# Questions at the Thioredoxin Interface: What Makes a Binder Better?

The target is thioredoxin from Pseudobdellovibrionaceae.

Target sequence: MEILTIETFKEKVFDFTEHKEWVFKGQKPAIIDFYADWCGPCHQLNPILQDTEEIFKDRVNFYKVNTEESPELSALFEVQSIPALLFIPLGEEPAMSAGVIPRDKLEQAIKEIFKLI

Starting binder sequence: QDGLFIFRAESEDGRRFYLVFYSENPRFLEVARELAERIEREGRYGREAARAMYRVMTRAQRELQ

Here is the predicted structure of the unmutated complex.
Amino acid sequence: MEILTIETFKEKVFDFTEHKEWVFKGQKPAIIDFYADWCGPCHQLNPILQDTEEIFKDRVNFYKVNTEESPELSALFEVQSIPALLFIPLGEEPAMSAGVIPRDKLEQAIKEIFKLI
Amino acid sequence: QDGLFIFRAESEDGRRFYLVFYSENPRFLEVARELAERIEREGRYGREAARAMYRVMTRAQRELQ
Repeated sequence: MEILTIETFKEKVFDFTEHKEWVFKGQKPAIIDFYADWCGPCHQLNPILQDTEEIFKDRVNFYKVNTEESPELSALFEVQSIPALLFIPLGEEPAMSAGVIPRDKLEQAIKEIFKLI
Repeated sequence: QDGLFIFRAESEDGRRFYLVFYSENPRFLEVARELAERIEREGRYGREAARAMYRVMTRAQRELQ
């Protein structure tokens, strides 16, 4: 699962220096996990995300953002707590979550928000 | 299933803003429903509605854990 920097975020997700409003650059829906190494619950979420990525790998891109290395990205989405997942559908505004989500609930949210079967 | 809360706020141009929360605490779901009803009654929409919900619910999630 790729860890985005500010530069790769701008290339793959959203170039906030070129656009005032949300313009997603990706070709598939994406999920971004906002984490930090000190965050215990973030480590609990990792295996859930890995299992979910295996299920959706051809339909959804999965990314991570280290909030200590890229605090500007956390500020962009007003992340209030970690772990947080940003759900990026095609053609709609991104969705934010907070806290650890069980695998079956994460799959349900992905299917509903991204309109997948 | 109980415990998963997906809030949707539509902007005037039809764009949708989603928030996703999960809690096994039934008081959390009750708070989420009450807040969503209040935001709707107050006529908030789009990003403003989503921001309001996010701030209150992330605080509630921490306090009800």

Nothing here was tested at the bench: the structures are computed, and every effect on binding is a model's prediction.

## Strand 1, strand 2 and the second helix

Q: The starting design is the current lead. What happens with Leu19Phe/Tyr54Phe/Arg55Lys, one mutation in the binder's strand 2 and two in its helix 2?

A: Predicted binding is essentially unchanged, so the current lead stays. In the lead, the binder's Leu19 lies against the target's Met96, and Arg55 forms a salt bridge with the target's Glu78. Tyr54 rests on the target's Val79, Gln80 and Met96, and its side chain hydrogen-bonds to the backbone of Gln80. The model does not settle on positions for the three new side chains. Phenylalanine keeps tyrosine's ring but lacks its hydroxyl, and lysine keeps arginine's positive charge, so the swaps are perhaps mild enough to balance out.

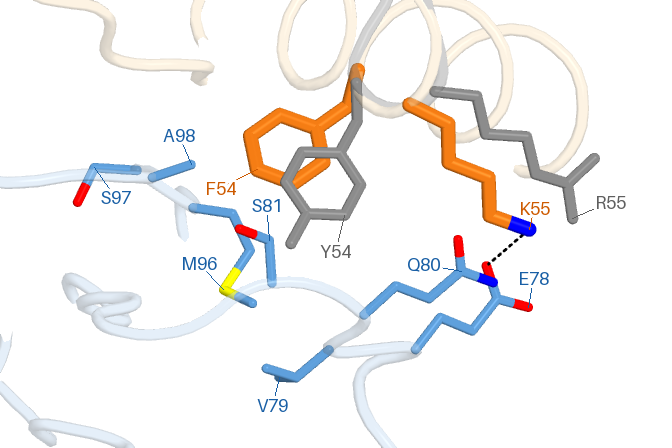
Close-up of Tyr54Phe and Arg55Lys, with the old side chains in gray, the new ones in orange and target residues including Glu78, Gln80 and Met96 in blue. Throughout, dashed lines are the polar contacts of just the one model drawn; the description keeps to bonds found in a majority of the models.

Q: Now the rings move around: Leu4Phe/Phe17Leu/Phe21Tyr, with the first mutation in strand 1 and the other two in strand 2. Does the trade pay?

A: This design underperforms the current lead in silico, and the lead stands. Before the change, the binder's Leu4 sits against the target's Lys105 and Gln108, Phe17 against Glu93, and Phe21 against Ala98. None of the replacements has a dependable position in the model. One possible reason is size: phenylalanine is bulkier than leucine at position 4, while leucine gives up the ring at position 17. The three mutations arrive together, so the loss cannot be pinned on any one of them.

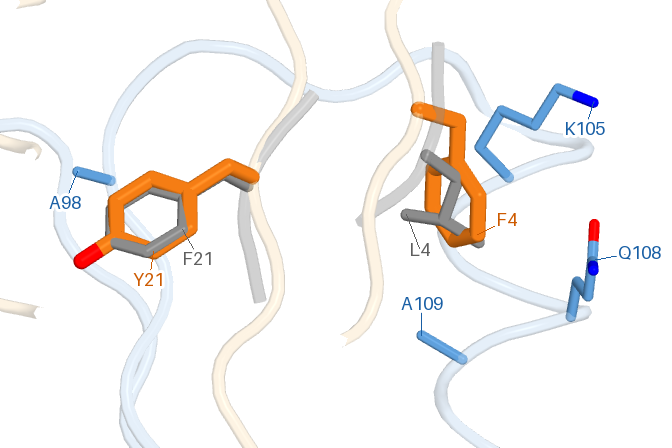
Close-up of Leu4Phe and Phe21Tyr, with the target's Ala98, Lys105, Gln108 and Ala109.

Q: Gln1Glu/Leu4His changes the binder's first residue and returns to position 4 in strand 1. Is a polar ring any better there?

A: The model rates this design less likely to bind than the current lead, which remains in place. Gln1 has no steady contact with the target to lose, whereas Leu4 lies on the target's Lys105 and Gln108. That makes position 4 the likelier source of the trouble, since histidine is more polar than leucine. Still, Glu1 brings a new negative charge, and the pair is never separated. The model is unsure where either new side chain goes.

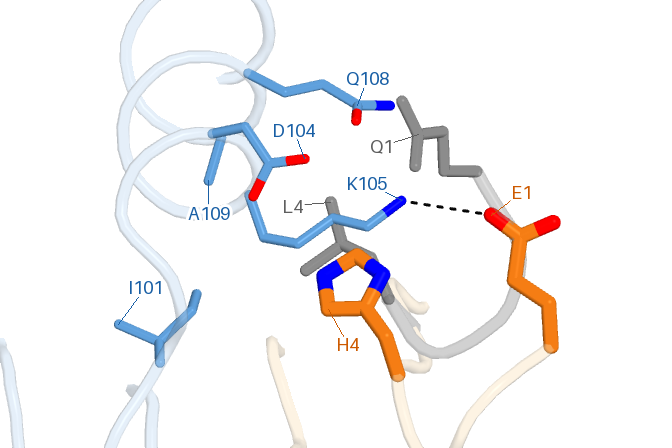
Close-up of Gln1Glu and Leu4His, with target residues including Lys105, Gln108 and Ala109.

## The face of helix 2

Q: Arg51Met/Ala60Val places two hydrophobic side chains on helix 2. What becomes of a position that starts out charged?

A: Predicted binding is stronger, and this design becomes the current lead. The binder's Arg51 begins with a salt bridge to the target's Glu78. Met51 cannot form one, yet it still lies against Glu78. Position 60 has no steady contact with the target before or after. Elsewhere, the binder's Gln61 now rests on the target's Ala98, while Arg47 gives up its salt bridge with Glu93. A salt bridge at position 51 evidently isn't essential in the model, but the contacts do not show which mutation brings the gain.

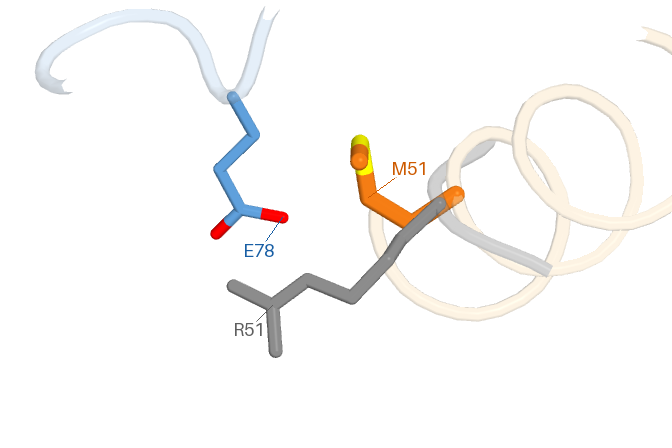
Close-up of Arg51Met beside the target's Glu78.

Q: The new lead carries Met51 and Val60. Add Leu4Val/Val20Ile/Arg47His, touching strand 1, strand 2 and helix 2. Do small adjustments in size matter?

A: Predicted binding is much weaker, and the current lead is kept. The binder's Leu4 covers the target's Lys105 and Gln108. Val20 lies against the target's Phe87 and Ser97, and its backbone pairs with that of Met96. Arg47 only grazes Glu93 in this lead. The model gives no reliable placement for the replacements. Valine is smaller than leucine and isoleucine larger than valine, so a poorer fit in one or both strands is plausible, though the three effects cannot be told apart.

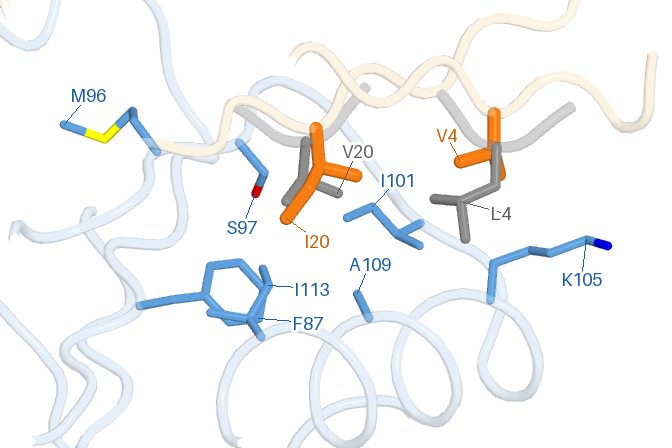
Close-up of Leu4Val and Val20Ile, with target residues including Phe87, Met96, Ser97 and Lys105.

## The middle of strand 2

Q: Tyr18Arg/Val20Met/Tyr54Ile brings a charge and a longer side chain to strand 2, and removes a ring from helix 2. How does the interface take it?

A: This design is expected to reduce affinity, so the lead does not change. In the lead, the binder's Tyr18 rests on the target's Ile113, Val20 on Phe87 and Ser97, and Tyr54 on Gln80 and Met96. Isoleucine has no hydroxyl, so it cannot replace the side-chain hydrogen bond from Tyr54 to the backbone of Gln80. That may be part of the cost. The new side chains are not placed with confidence, and this design alone says little about arginine at position 18.

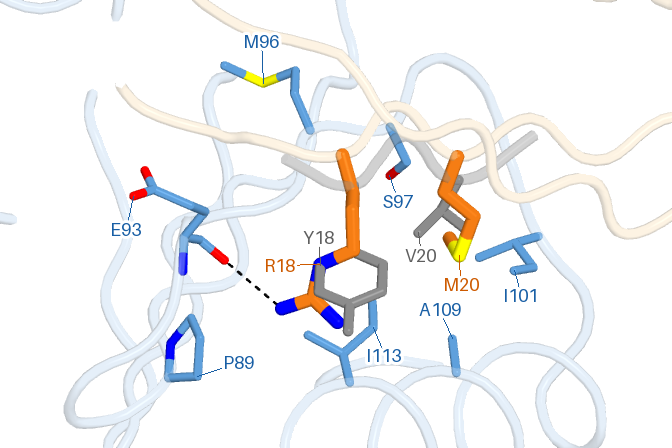
Close-up of Tyr18Arg and Val20Met, with target residues including Glu93, Met96, Ser97 and Ile113.

Q: Consider Arg16Asn/Tyr22Glu/Tyr54Leu, two mutations in strand 2 and one in helix 2. What if a charge, and then two rings, are taken away?

A: The design falls far behind the current lead in silico, and the lead holds. The binder's Arg16 forms a salt bridge with the target's Glu92, despite having the like-charged Lys115 nearby. Tyr22 lies across the target's Ile101, Pro102 and Lys105, while Tyr54 covers Gln80 and Met96. Asparagine has no charge to offer Glu92, and glutamate is a poor match for the hydrophobic Ile101 and Pro102. Either could contribute, as could the loss of Tyr54. None of the new side chains finds a clear position.

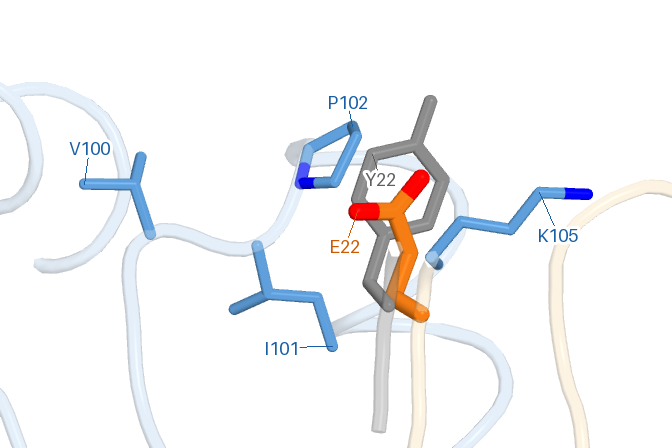
Close-up of Tyr22Glu, with the target's Val100, Ile101, Pro102 and Lys105.

## Around the target's acidic residues

Q: Phe17Ile/Arg47Glu changes one residue in strand 2 and one in helix 2. Does the model accept a branched side chain and a reversed charge?

A: It is less likely to bind than the current lead, by the model, and is not carried forward. The binder's Phe17 rests against the target's Glu93, which Arg47 touches only lightly. Glu47 would bring a negative charge towards an already negative residue, so repulsion is a reasonable inference. Isoleucine also removes the ring at position 17, as leucine does in an earlier design that is also predicted weaker. The share of each mutation remains unknown, because neither new side chain is confidently placed.

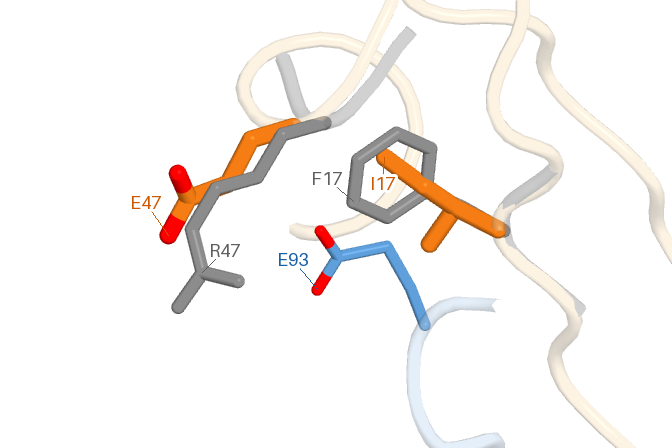
Close-up of Phe17Ile and Arg47Glu, with the target's Glu93.

Q: Asp2Thr/Arg15Asn removes a charge from the loop near the binder's start and another from strand 2. Are both dispensable?

A: Predicted binding is weaker, leaving the current lead where it is. Asp2 hydrogen-bonds to the target's Lys105 through its backbone, and Arg15 forms a salt bridge with the target's Glu93. Asparagine is neutral, so it cannot keep that salt bridge, which is the clearest likely cost. Thr2 may matter too, but the model shows no settled contacts for either replacement.

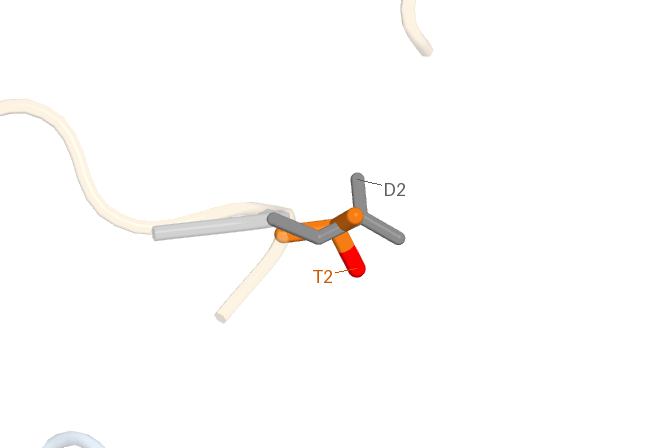
Close-up of Asp2Thr, where no target residue is close enough to be drawn.

Q: Asp2Asn/Val20Glu makes the loop residue neutral and puts a charge in the middle of strand 2. Which way does the prediction go?

A: Sharply down: this design is expected to reduce affinity by a large margin, and the lead survives. The binder's Val20 sits against the target's Phe87 and Ser97, with its backbone bonded to that of Met96. A charged glutamate is poorly suited to a place beside phenylalanine, which probably hurts. Asn2 comes along in the same design, so its own effect is hidden, and neither new side chain has a trustworthy position.

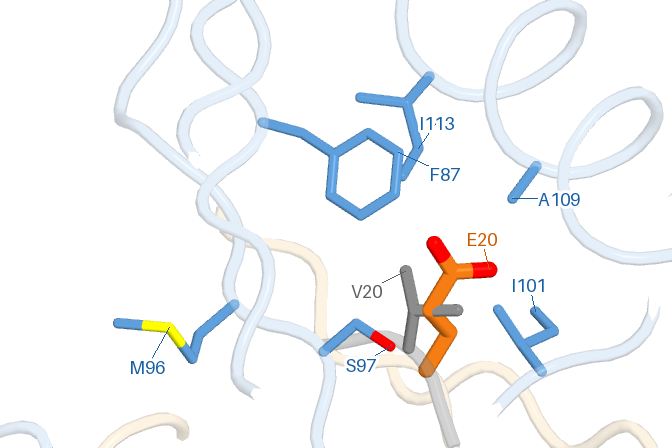
Close-up of Val20Glu, with target residues including Phe87, Met96, Ser97 and Ile113.

Q: Asp2Asn returns, now in Asp2Asn/Phe17Tyr/Tyr18Arg. Can a neutral loop residue, a hydroxylated ring and a new positive charge work together?

A: Predicted binding is much stronger, and this design is the new current lead. Asn2 rests on the target's Lys105, which Asp2 reaches through a backbone hydrogen bond. Tyr17 stays against Glu93, just as Phe17 does. Tyr18 lies on the target's Ile113, while Arg18 forms a salt bridge with Glu92 and a backbone-to-backbone hydrogen bond with Met96. The binder's Arg15 also trades its salt bridge with Glu93 for one with Glu21. Opposite charges make Arg18 a plausible contributor, but the three mutations are not separated. Arg18 also appears in an earlier design predicted weaker, alongside changes at positions 20 and 54.

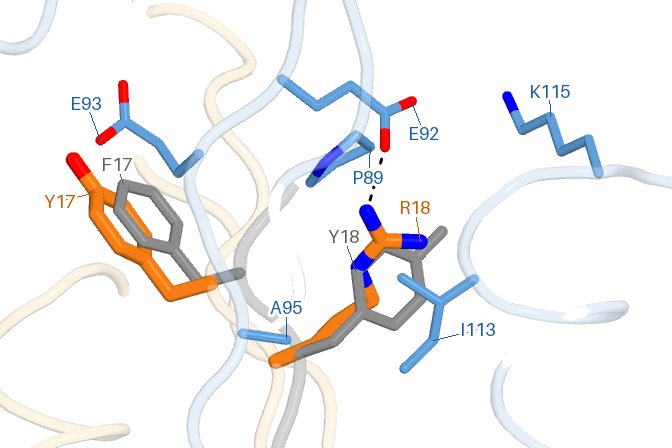
Close-up of Phe17Tyr and Tyr18Arg, with target residues including Glu92, Glu93, Ile113 and Lys115.

## Strand 1 and the charged stretch of strand 2

Q: With Asn2, Tyr17 and Arg18 in the lead, how does it respond to Leu4Asn/Ile6Leu/Arg55Lys, two mutations in strand 1 and one in helix 2?

A: It responds badly: predicted binding is far weaker, and the current lead stays. The binder's Leu4 covers the target's Lys105 and Gln108, Ile6 rests on Glu112, and Arg55 pairs with Glu78 while lying on Gln80. Asparagine is more polar and smaller than leucine, a likely handicap at position 4. Arg55Lys keeps its charge and also appears in the first design, where predicted binding holds steady, but that does not clear it here. The model leaves all three replacements unplaced.

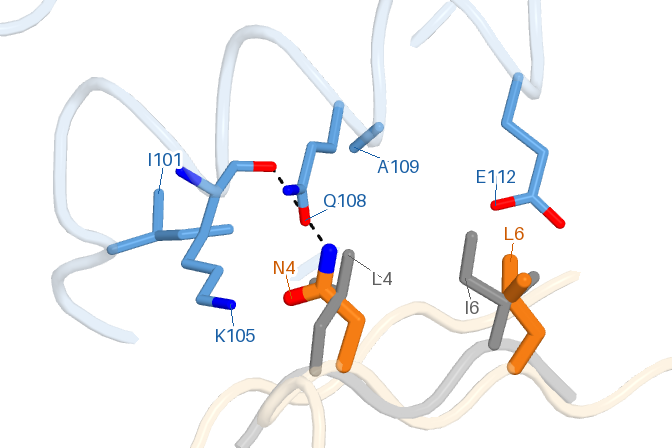
Close-up of Leu4Asn and Ile6Leu, with target residues including Lys105, Gln108 and Glu112.

Q: Arg16Glu/Arg18Tyr reverses one charge in strand 2 and restores the starting tyrosine at position 18. Does the strand tolerate that?

A: The design is much less likely to bind, by the model, so it is set aside. In the lead, both arginines form salt bridges with the target's Glu92. Glu16 would set negative against negative, and Tyr18 has no positive charge to offer, so losing this attraction is a sensible explanation. The model fixes neither new side chain, and the two changes are not tested apart.

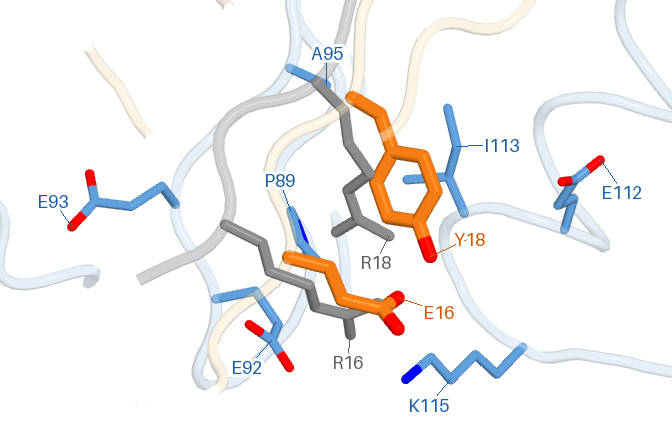
Close-up of Arg16Glu and Arg18Tyr, with target residues including Glu92, Glu93, Ile113 and Lys115.

## The loop residue, the helix ring and their neighbors

Q: Asn2Asp/Tyr54Phe restores the starting loop residue and removes a hydroxyl from helix 2. Is a charge at position 2 worth having?

A: Predicted binding is much weaker, even though Asp2 now forms a salt bridge with the target's Lys105, where Asn2 merely rests on it. The current lead remains. Tyr54 loses its places on the target's Val79, Gln80 and Met96, along with the side-chain hydrogen bond to Gln80's backbone, and Phe54 lies on Ala98 instead. The binder's Arg47 also loses a salt bridge with Glu78. Without its hydroxyl, phenylalanine cannot make tyrosine's hydrogen bond, which may explain part of the drop. The extra salt bridge, at least, does not rescue the design.

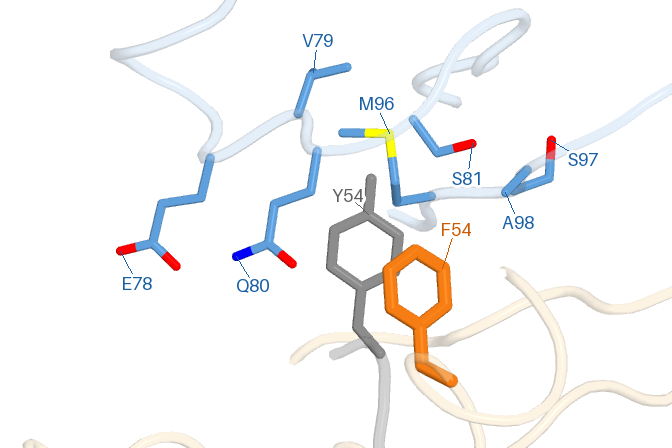
Close-up of Tyr54Phe, with target residues including Val79, Gln80, Met96 and Ala98.

Q: Asn2Gln/Leu19Trp/Gln61Arg enlarges a side chain in the loop, one in strand 2 and one in helix 2. Is there room?

A: The model suggests not: the design falls far short of the current lead, which is retained. Asn2 rests on the target's Lys105, Leu19 brushes Met96, and Gln61 lies against Ala98. All three replacements are bulkier, and arginine adds a charge next to a small, nonpolar alanine. Crowding is therefore a fair guess, but no new position is reliable enough to confirm it.

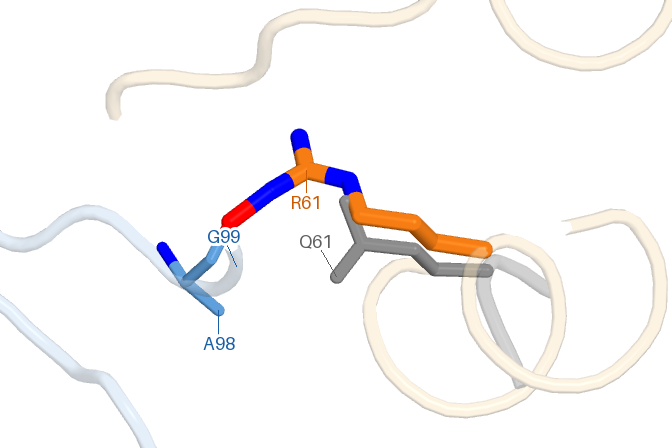
Close-up of Gln61Arg, with the target's Ala98 and Gly99.

Q: Asn2Gln appears again, this time in Asn2Gln/Leu19Met. What does a gentler change at position 19 do?

A: Predicted binding is still weaker, and the current lead is unchanged. Gln2 makes only slight contact with the target's Lys105, where Asn2 rests more firmly. Met19, by contrast, lies more fully on Met96 than Leu19 does. The better contact at position 19 does not bring a better prediction. The looser one at position 2 may be the cost, though the two mutations are never split.

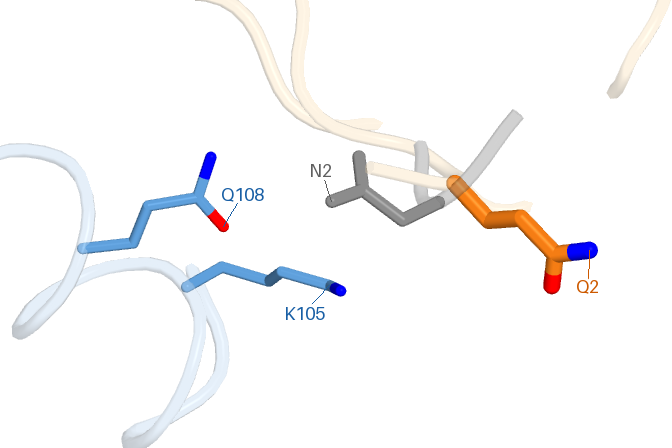
Close-up of Asn2Gln, with the target's Lys105 and Gln108.

Q: Leu19Ile/Met53Phe pairs a change of shape in strand 2 with a ring in helix 2. What does the model make of it?

A: This design outperforms the current lead in silico and takes its place. Ile19 touches the target's Met96 as lightly as Leu19 does, and position 53 has no steady contact with the target either way. The visible gain lies elsewhere: the side chain of the binder's Gln61 now hydrogen-bonds to the backbone of the target's Ala98. The direct contacts of the two mutated residues do not explain the improvement, and neither can be given the credit.

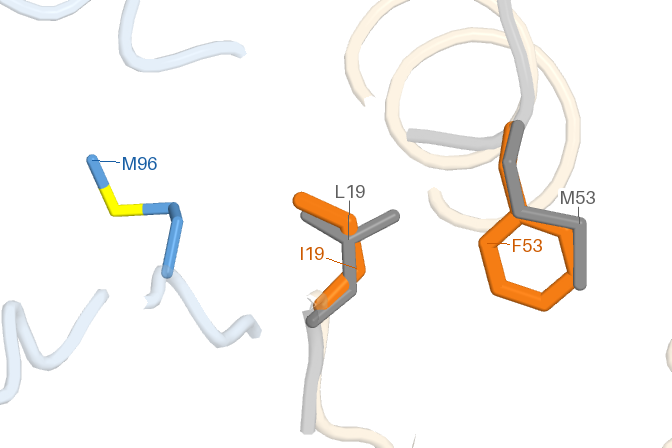
Close-up of Leu19Ile and Met53Phe, with the target's Met96.

This last lead is the best design overall, with predicted binding far stronger than the starting design's. It carries Asp2Asn/Phe17Tyr/Tyr18Arg/Leu19Ile/Arg51Met/Met53Phe/Ala60Val.

Final binder sequence: QNGLFIFRAESEDGRRYRIVFYSENPRFLEVARELAERIEREGRYGREAAMAFYRVMTRVQRELQ

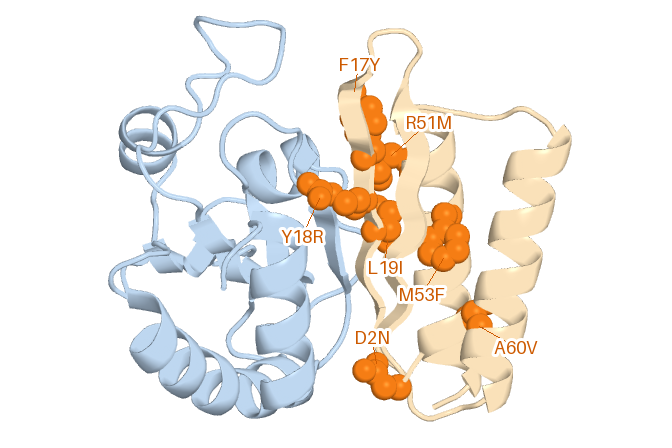
The whole final complex, with the target in pale blue, the binder in pale orange and the side chains that differ from the start as orange spheres.

## What this target wants from a binder

The predictions favor positive charge where strand 2 meets the target's acidic residues. In the final design, Arg15 pairs with Glu21, while Arg16 and Arg18 pair with Glu92. Designs that neutralize Arg15 or Arg16, or reverse Arg16, are all predicted weaker, always with a companion mutation. Arg18 appears in both a weaker and a much stronger design, so its value seems to depend on what surrounds it. On helix 2, Arg47 and Arg55 pair with Glu78. Changes at position 47 accompany losses, while lysine at position 55 gives a mixed record.

Further along, the predictions favor side chains that suit a less charged surface. Leu4 is best left alone, since every replacement tried there comes with weaker predicted binding. The same is true of Val20, where larger and charged side chains both appear in losing designs. Tyr22 suits Ile101, Pro102 and Lys105, and its one replacement, glutamate, belongs to a much weaker design. Tyr54 offers both a ring and a hydroxyl. Isoleucine and leucine there accompany losses, while phenylalanine is neutral in one design and part of a large loss in another.

Other positions call for more caution. Asparagine at position 2 is in the final design, but also in one that fares badly beside Val20Glu. An aromatic residue at position 17 looks safer than leucine or isoleucine, and Met51 shows that a salt bridge can be given up without a predicted penalty. The things to avoid are negative charge facing Glu92 or Glu93, charge placed beside Phe87, and added bulk at position 61. Because every design combines mutations, these are leanings to test one change at a time, not settled rules.